Mutations in a Minibinder against Pyridoxamine 5'-Phosphate Oxidase

The target was a bacterial pyridoxamine 5'-phosphate oxidase, a member of the enzyme family that makes the active form of vitamin B6. The sequence used may cover only one domain of the protein.

Target sequence: MSVKVDLDTLADTLGDFSYAYLVTVGDDCRAHTVAIQPVLTGDVFRIGSVGNSTRRNAAAHPDVTLVWPPRETGGYTLIIDGHAAPAEDGLHVTPTGAVLHRPAQPGTPTASGCGDDCVPLGD

The site was built mostly from the target's strands. One stretch, R30 to A35, offered an exposed backbone as well as side chains. Beside it lay a largely greasy surface containing V23, V25, T65, V67, I79 and V99, with the tyrosines Y19 and Y21 at one end and the acidic D81 among the strands. Loops carrying P103, A104 and the segment from V119 to D123 completed the site.

The binder was a minibinder of 79 residues.

Starting design: MSLRLVAALIIYAAQEVFSPRVLSIRVLAFERISPNEYRLVLDVTVEDDRGRRRRYRLDVRIRTNGNDFEILEAVKEER

Computed backbone of the complex, before any changes:
Amino acid sequence: MSVKVDLDTLADTLGDFSYAYLVTVGDDCRAHTVAIQPVLTGDVFRIGSVGNSTRRNAAAHPDVTLVWPPRETGGYTLIIDGHAAPAEDGLHVTPTGAVLHRPAQPGTPTASGCGDDCVPLGD
Amino acid sequence: MSLRLVAALIIYAAQEVFSPRVLSIRVLAFERISPNEYRLVLDVTVEDDRGRRRRYRLDVRIRTNGNDFEILEAVKEER
């Protein structure tokens, strides 16, 4: 089940979650995921220091995804699409869309696709 | 296939096989075997109980059932 989350209420939704992952895509069209502790300040997530591969990916392919797994089995996953930019303290991500997702919902996700040039795997 | 679906599958696979100390995941292969089944090969870095980084190759098959994920097979090998 996917429930759209209003970006204006995102801070309240984040209270139900603890840790996150940043998903970026490399020039090889492969996803790379790192554990992060993002802080929402105003309308922007501050991520802090990230590794060289993540920084390179985000600079070249700034459409990224943040994922907060549920705290409890069967709970919602928070998925936030965003636009990454370099910052003095590391990496900032401006959210562009957010959903809560839980496996009990029938049907397929209708969210934005990944970068169209990055399908290194067969369908 | 959307980045959202890819992210959900790779994070699910890594967290089900390893402890919650998964530090990074890189996709080596991502194959849709059938409409409801995927094979993933992942390069996963975890932190062990002593704070050491350990690196694994994870080869996993996942069935999707509606929006539910189920690991059918998993083979991990430290690199």
């Amino acid at each position: 089940m996917s429930v759209k989350v209003d970006l204006d209420t995102l801070a309240d939704t984040l209270g139900d979650f603890s840790y996150a992952y940043l998903v970026t895509v490399g020039d090889d069209c492969r996803a790379h995921t790192v554990a992060i502790q993002p802080v929402l300040t105003g309308d922007v997530f501050r991520i802090g220091s990230v590794g060289n591969s993540t920084r390179r990916n985000a600079a070249a392919h700034p459409d990224v995804t943040l994922v907060w797994p549920p705290r409890e089995t069967g709970g919602y996953t928070l998925i936030i699409d965003g636009h990454a930019a370099p910052a003095e303290d590391g990496l900032h991500v401006t959210p562009t869309g957010a959903v809560l997702h839980r496996p009990a919902q029938p049907g397929t996700p209708t969210a934005s696709g990944c970068g169209d040039d990055c399908v290194p795997l067969g369908d | 296939m959307s980045l959202r679906l890819v992210a959900a599958l790779i994070i699910y696979a890594a967290q089900e096989v390893f402890s919650p100390r998964v530090l990074s995941i890189r996709v080596l292969a991502f194959e849709r075997i059938s409409p409801n089944e995927y094979r993933l090969v992942l390069d996963v870095t975890v932190e062990d109980d002593r704070g050491r980084r350990r690196r694994y190759r994870l080869d996993v098959r996942i069935r999707t059932n509606g929006n539910d994920f189920e690991i059918l097979e998993a083979v991990k090998e430290e690199r």

Its first helix lay over the greasy surface through L3, A7 and I11, while R4 formed a salt bridge with the target's D81 and Q15 hydrogen-bonded to Y19 and Y21. Its first strand, L23 to L28, ran along the target's A31 to A35 and exchanged backbone hydrogen bonds with it. Near the binder's other end, N67 and D68 touched H101 and P103. Every structure and every outcome described here was computed by a model; none was measured in a laboratory. The starting design served as the first running best, and each mutant was compared with the running best of its moment.

The first mutant carried I25→Q. I25 sat in the middle of the binder's first strand, where its backbone was hydrogen-bonded to that of the target's T33 and its side chain rested against the same residue. The mutant was predicted to bind more weakly, so the starting design was kept. The model no longer settled on a reliable placement for the binder. A likely reason is that glutamine's polar side chain suited this spot less well than greasy isoleucine.

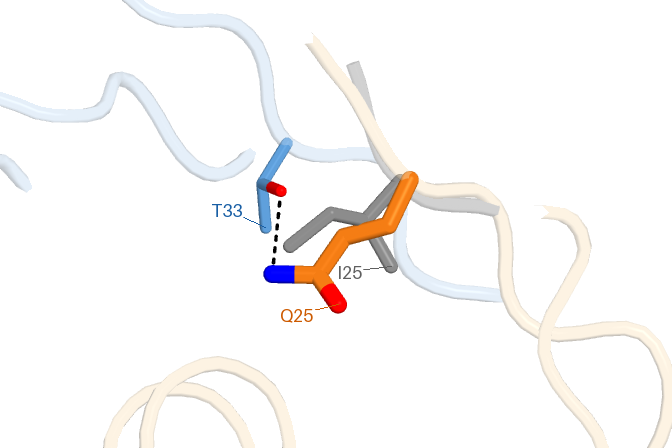
Close-up of I25→Q at the target's T33, with the old side chain in gray, the new one in orange and the target in blue. The close-ups each come from a single predicted structure, whose polar contacts are dashed; the text goes by what most predictions agree on, which may be fewer bonds.

The next mutation was F69→R, in the binder's fourth strand. F69 had no lasting contact with the target. The mutant was expected to bind about as well as the running best, which stayed in place. The binder shifted in its modelled position, and R69 only grazed the target's H101. With so little contact before or after, a small effect is unsurprising.

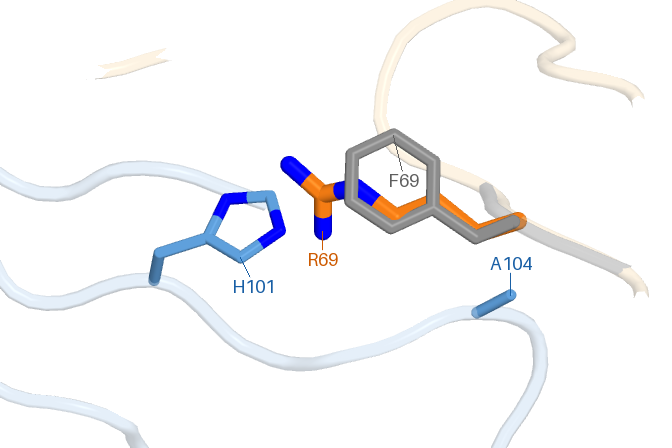
Close-up of F69→R near the target's H101 and A104, with the old binder laid onto the new pose.

V27→A came next. V27 lay further along the first strand, with its backbone hydrogen-bonded to that of the target's A31 and its side chain against that alanine. This mutant was predicted to bind more tightly and became the new running best. A27 kept both contacts, while the binder as a whole shifted. Elsewhere, the binder's S2 gained a hydrogen bond to the backbone of L121, L5 reached G122, and N67 hydrogen-bonded to the target's own S2. The smaller side chain may have let the two proteins settle together differently, though the model does not prove that cause.

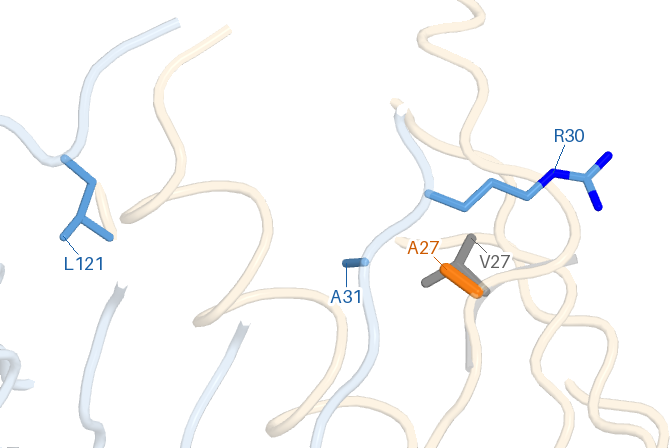
Close-up of V27→A beside the target's R30, A31 and L121.

In the mutant N67→D, the change fell in a loop. N67 hydrogen-bonded to the target's S2, made a backbone hydrogen bond to H101, and lay against H101 and L121. The mutant was expected to be a weaker binder, and the running best stood. D67 kept both hydrogen bonds and its contact with H101 but lost L121. The binder also shifted, and its S2 and L5 lost their contacts with the loop at L121 and G122. The added negative charge may have suited this spot poorly, but the shift makes the cause uncertain.

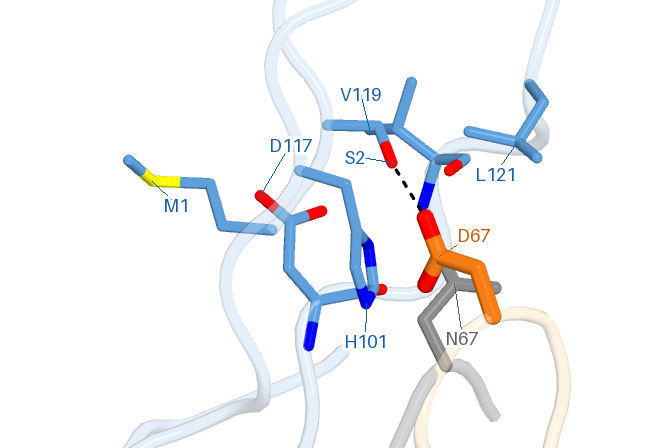
Close-up of N67→D among the target's M1, S2, H101, D117, V119 and L121.

L23→F tested a larger, aromatic side chain near the start of the first strand. L23 met the target through its backbone, which was hydrogen-bonded to that of A35. The mutant was predicted to bind more weakly and was not carried forward. F23 kept the backbone bond, and the only listed loss was L5's contact with G122. These contacts do not account for the result.

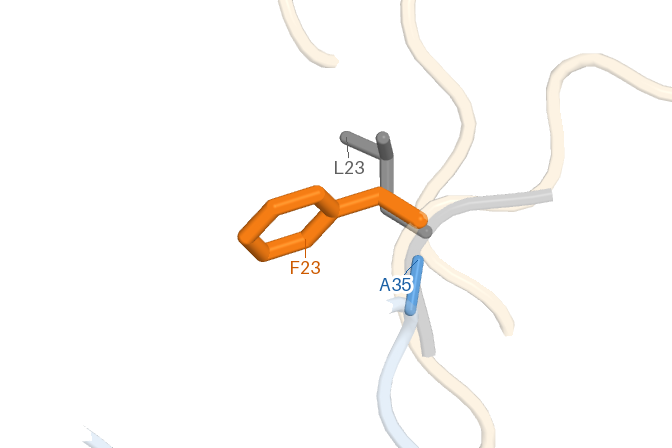
Close-up of L23→F beside the target's A35.

The mutation R32→Y lay beyond the paired part of the first strand, where R32 formed a salt bridge with the target's D123. It was expected to give a weaker binder, and the running best was unchanged. Y32 had no steady contact with the target, the binder shifted, and S2 and L5 again lost their hold on the L121 loop. Tyrosine carries no positive charge to pair with an aspartate, which probably contributed.

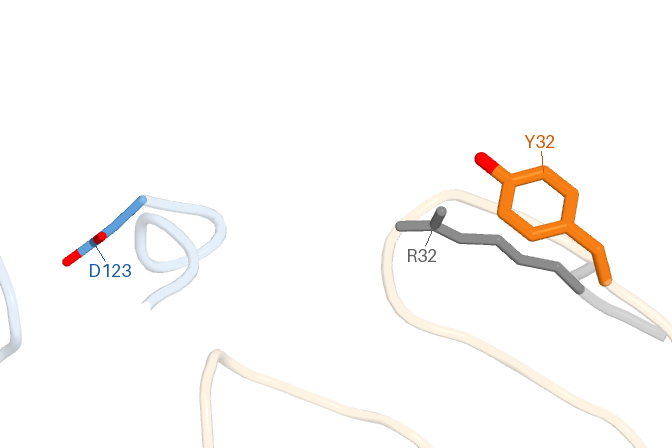
Close-up of R32→Y near the target's D123.

Q15→E changed a residue near the end of the first helix, replacing a neutral amide with a negatively charged carboxylate of similar size. In the running best, Q15 hydrogen-bonded to the target's Y21. The mutant was predicted to bind much more tightly, and it became the running best. E15 hydrogen-bonded to both Y19 and Y21 and lay against those tyrosines and P69, although V22 lost a backbone hydrogen bond to Y21. A charged carboxylate can form stronger hydrogen bonds than a neutral amide, which may explain much of the gain.

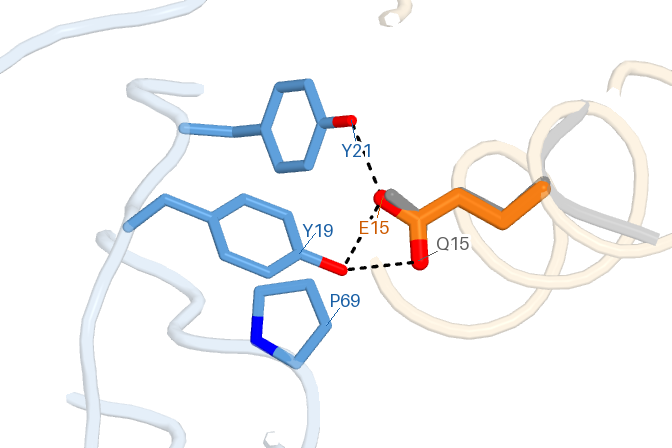
Close-up of Q15→E with the target's Y19, Y21 and P69.

The same position was then changed again, by E15→L. This exchanged the carboxylate, with its contacts to Y19, Y21 and P69, for a purely greasy side chain. The mutant was predicted to bind far more weakly, and E15 was retained. L15 touched only P69. A7 gained a contact with T65 and V22 regained its backbone bond to Y21, while R26 lost its contact with H32. Leucine's side chain cannot form hydrogen bonds, so losing those to the two tyrosines is the likeliest reason.

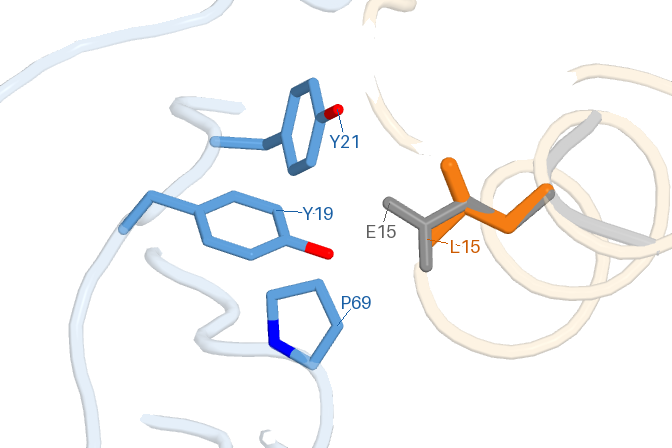
Close-up of E15→L with the target's Y19, Y21 and P69.

S24→F was made in the first strand, where S24 did little more than graze the target's T33 and V34. The mutant was expected to be a weaker binder than the running best, which was kept. F24 lay against V34, and A7 gained a contact with T65. More contact did not bring tighter predicted binding, and the modelled contacts do not show why.

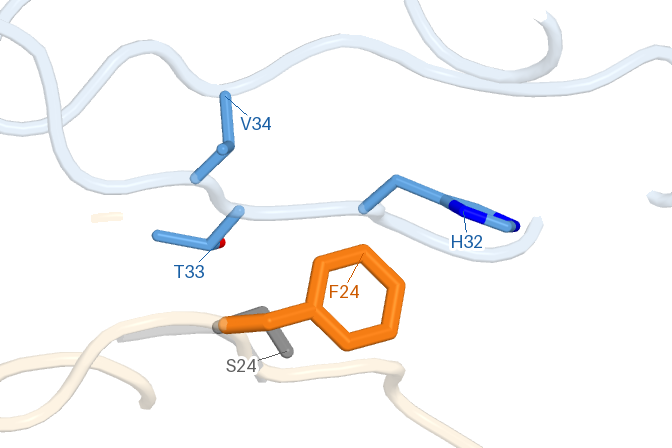
Close-up of S24→F by the target's H32, T33 and V34.

The mutation S2→W fell at the binder's flexible beginning. There the side chain of S2 hydrogen-bonded to the backbone of the target's L121. The mutant was predicted to bind more weakly, leaving the running best as it was. W2 lay against V25 instead, and the bond to L121 was gone. Greasy contact with a valine apparently did not make up for the change.

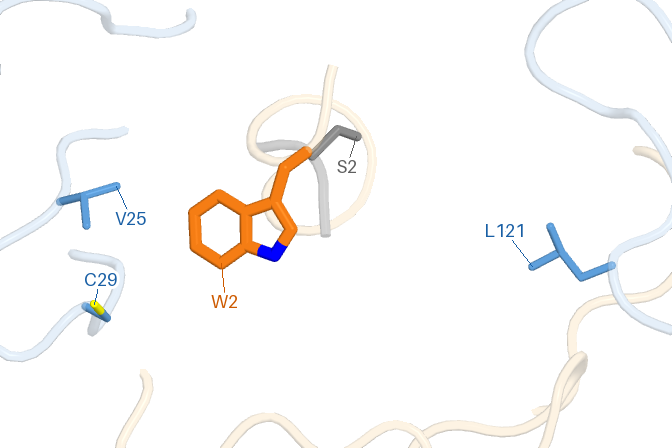
Close-up of S2→W near the target's V25, C29 and L121.

L28→V trimmed a greasy side chain at the end of the paired strand. L28's backbone was hydrogen-bonded to the target's R30. Predicted binding was about the same, and L28 was retained. V28 only skimmed R30, and R26 lost its contact with H32. Since valine and leucine are both greasy, the exchange was mild, and the design seemed to tolerate these small losses.

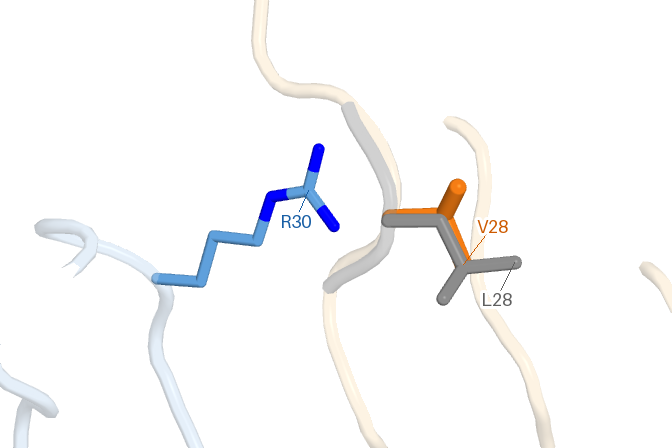
Close-up of L28→V beside the target's R30.

I11→Y placed a bulkier side chain with a polar hydroxyl in the middle of the first helix. I11 nestled against the target's Y21, T33 and V67. The mutant was expected to be a much weaker binder, and the running best held. The model found no dependable placement for it. The larger side chain probably did not fit where isoleucine had.

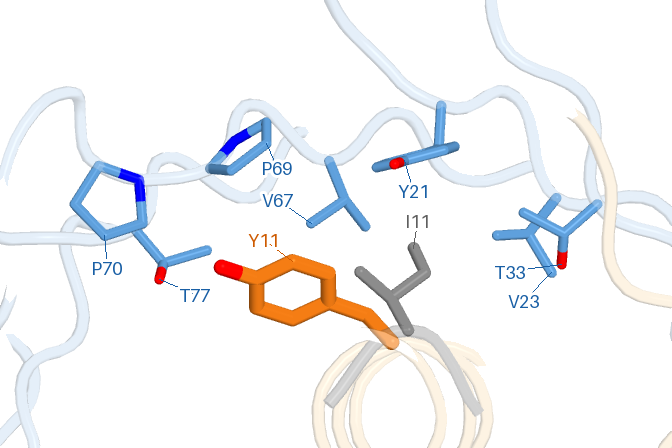
Close-up of I11→Y among the target's Y21, V23, T33, V67, P69, P70 and T77.

In R4→P, the change came early in the first helix. R4 paired with the target's D81 in a salt bridge and also lay against I79 and V99. The mutant was predicted to bind more weakly and was set aside. P4 made only slight contact with T65, I79 and D81, while S2 lost its bond to L121 and D68 its contact with A104. Proline has no charge to offer D81, a likely part of the cost.

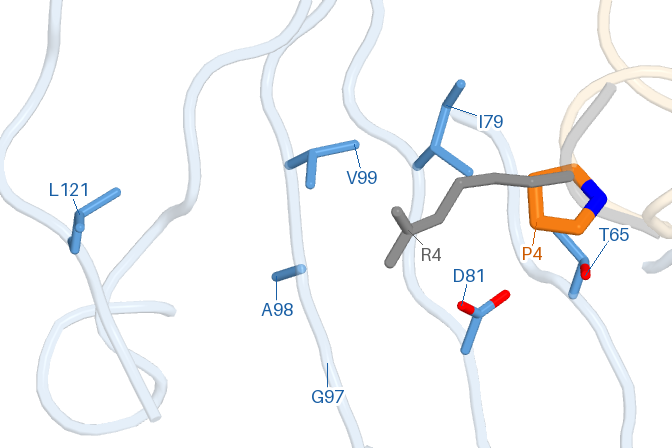
Close-up of R4→P among the target's T65, I79, D81, G97, A98, V99 and L121.

S2→L returned to the residue whose side chain hydrogen-bonded to the backbone of L121, this time with a mid-sized greasy replacement. The mutant was expected to be a weaker binder, so S2 stayed. L2 had no steady contact with the target. N67 also lost its backbone bond to H101, and D68 its contact with A104. Leucine cannot replace serine's side-chain hydrogen bond, which may be part of the reason.

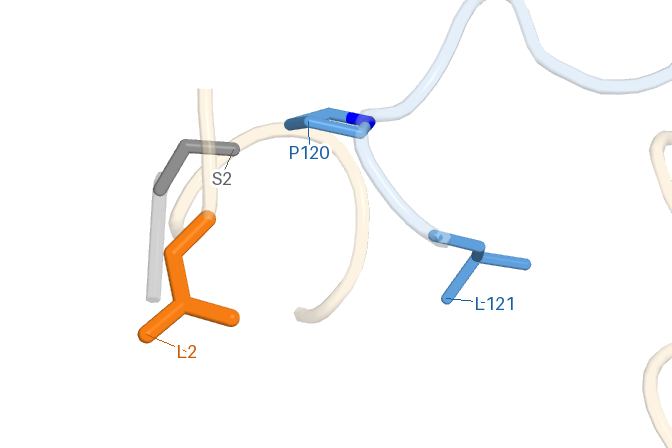
Close-up of S2→L near the target's P120 and L121.

L23→H revisited the strand position whose backbone was bonded to that of the target's A35, now with a polar ring. Predicted binding was weaker, and L23 was kept. H23 preserved the backbone bond, and no other contact was listed as changed. As with phenylalanine here, the contacts leave the result unexplained.

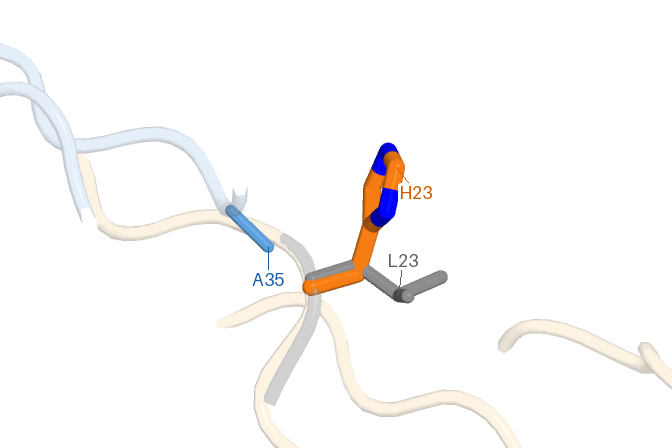
Close-up of L23→H beside the target's A35.

S24→E put a longer, negatively charged side chain where serine had only brushed T33 and V34. The mutant was predicted to bind more tightly and became the running best. E24 hydrogen-bonded to the target's H32 and lay against it. Histidine is polar and can carry a positive charge, so an acidic partner is a plausible match.

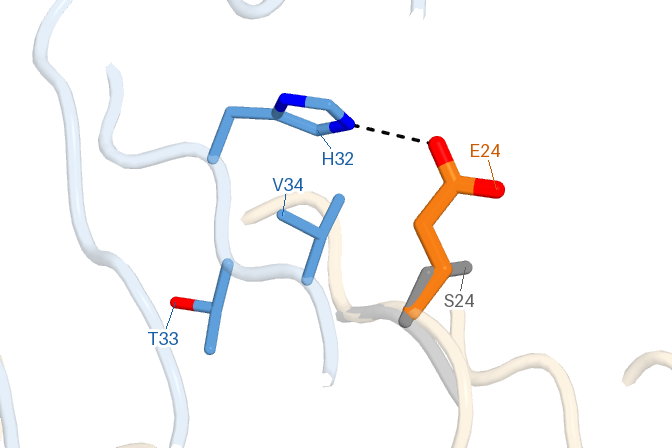
Close-up of S24→E with the target's H32, T33 and V34.

L5→F enlarged a greasy residue of the first helix that lay against the target's L121. The mutant was expected to bind about as well as the running best, which was kept. F5 still touched L121, but S2 lost its bond to that residue's backbone. One greasy side chain had replaced another, which may be why little changed.

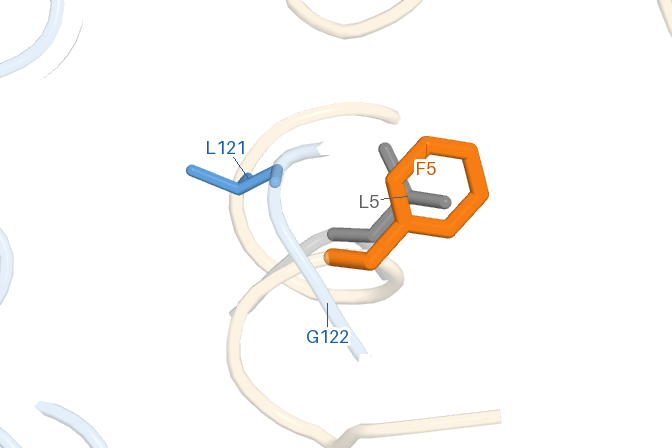
Close-up of L5→F near the target's L121 and G122.

R79→Q removed a positive charge from the binder's last residue, which had no steady contact with the target. Predicted binding was about the same, and R79 was retained. Q79 made no steady contact either, which fits the lack of effect.

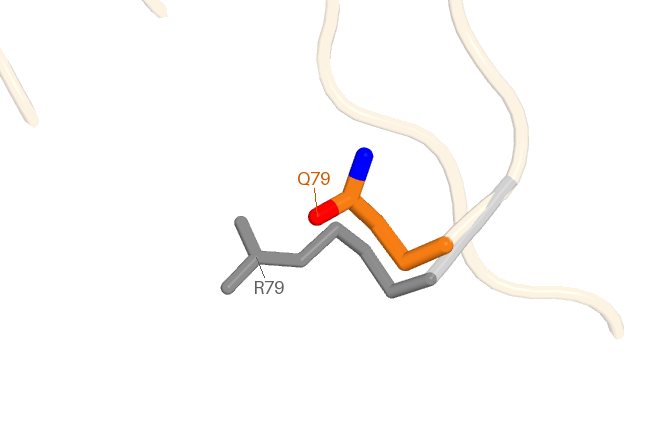
Close-up of R79→Q, with no target residue near enough to be drawn.

The overall best was therefore the mutant carrying V27→A, Q15→E and S24→E together, and it was predicted to bind far more tightly than the starting design.

Final design: MSLRLVAALIIYAAEEVFSPRVLEIRALAFERISPNEYRLVLDVTVEDDRGRRRRYRLDVRIRTNGNDFEILEAVKEER

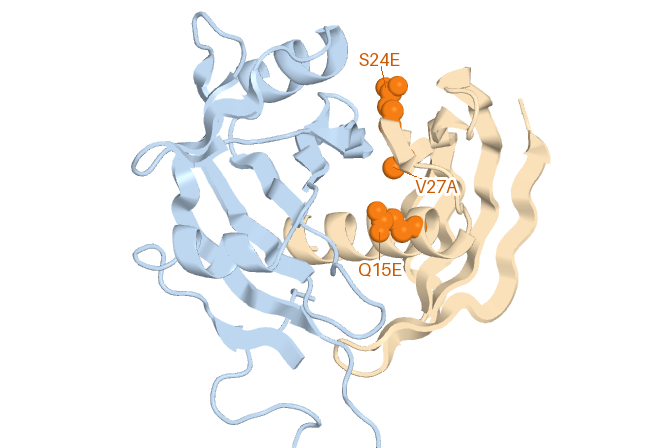
The whole final complex, with the target in pale blue, the binder in pale orange and the side chains that differ from the start shown as orange spheres.

The predictions favor a binder that meets this target with a helix over the greasy surface and a strand along A31 to A35. On the helix, position 15 called for an acid facing Y19 and Y21: glutamate was favored over glutamine, and leucine was much poorer. Position 11 favored isoleucine against Y21, T33 and V67, and tyrosine is best avoided there. Position 4 favored arginine opposite D81 over proline. Position 5 accepted either leucine or phenylalanine beside L121.

On the strand, position 25 favored greasy isoleucine over glutamine at T33, and position 27 favored small alanine over valine at A31. Position 24 favored glutamate, which reached H32; phenylalanine was poorer than serine. Leucine was preferred to phenylalanine and histidine at position 23, for reasons the contacts do not reveal, while position 28 tolerated leucine or valine. Arginine was favored over tyrosine at position 32, but its salt bridge with D123 was absent from the final model's main contacts, so that explanation remains tentative.

At the edges, position 67 favored neutral asparagine over aspartate. Position 2 favored serine over tryptophan or leucine, yet its bond to L121 was also lost in the L5→F mutant without a clear penalty, so that bond alone may not decide the matter. Positions 69, when tested in the starting design, and 79 seemed to matter little. Overall, the predictions favor matching charge and polarity to the target's tyrosines, H32 and D81, keeping greasy residues at positions 11 and 25, and not assuming that a larger side chain or an extra contact will help.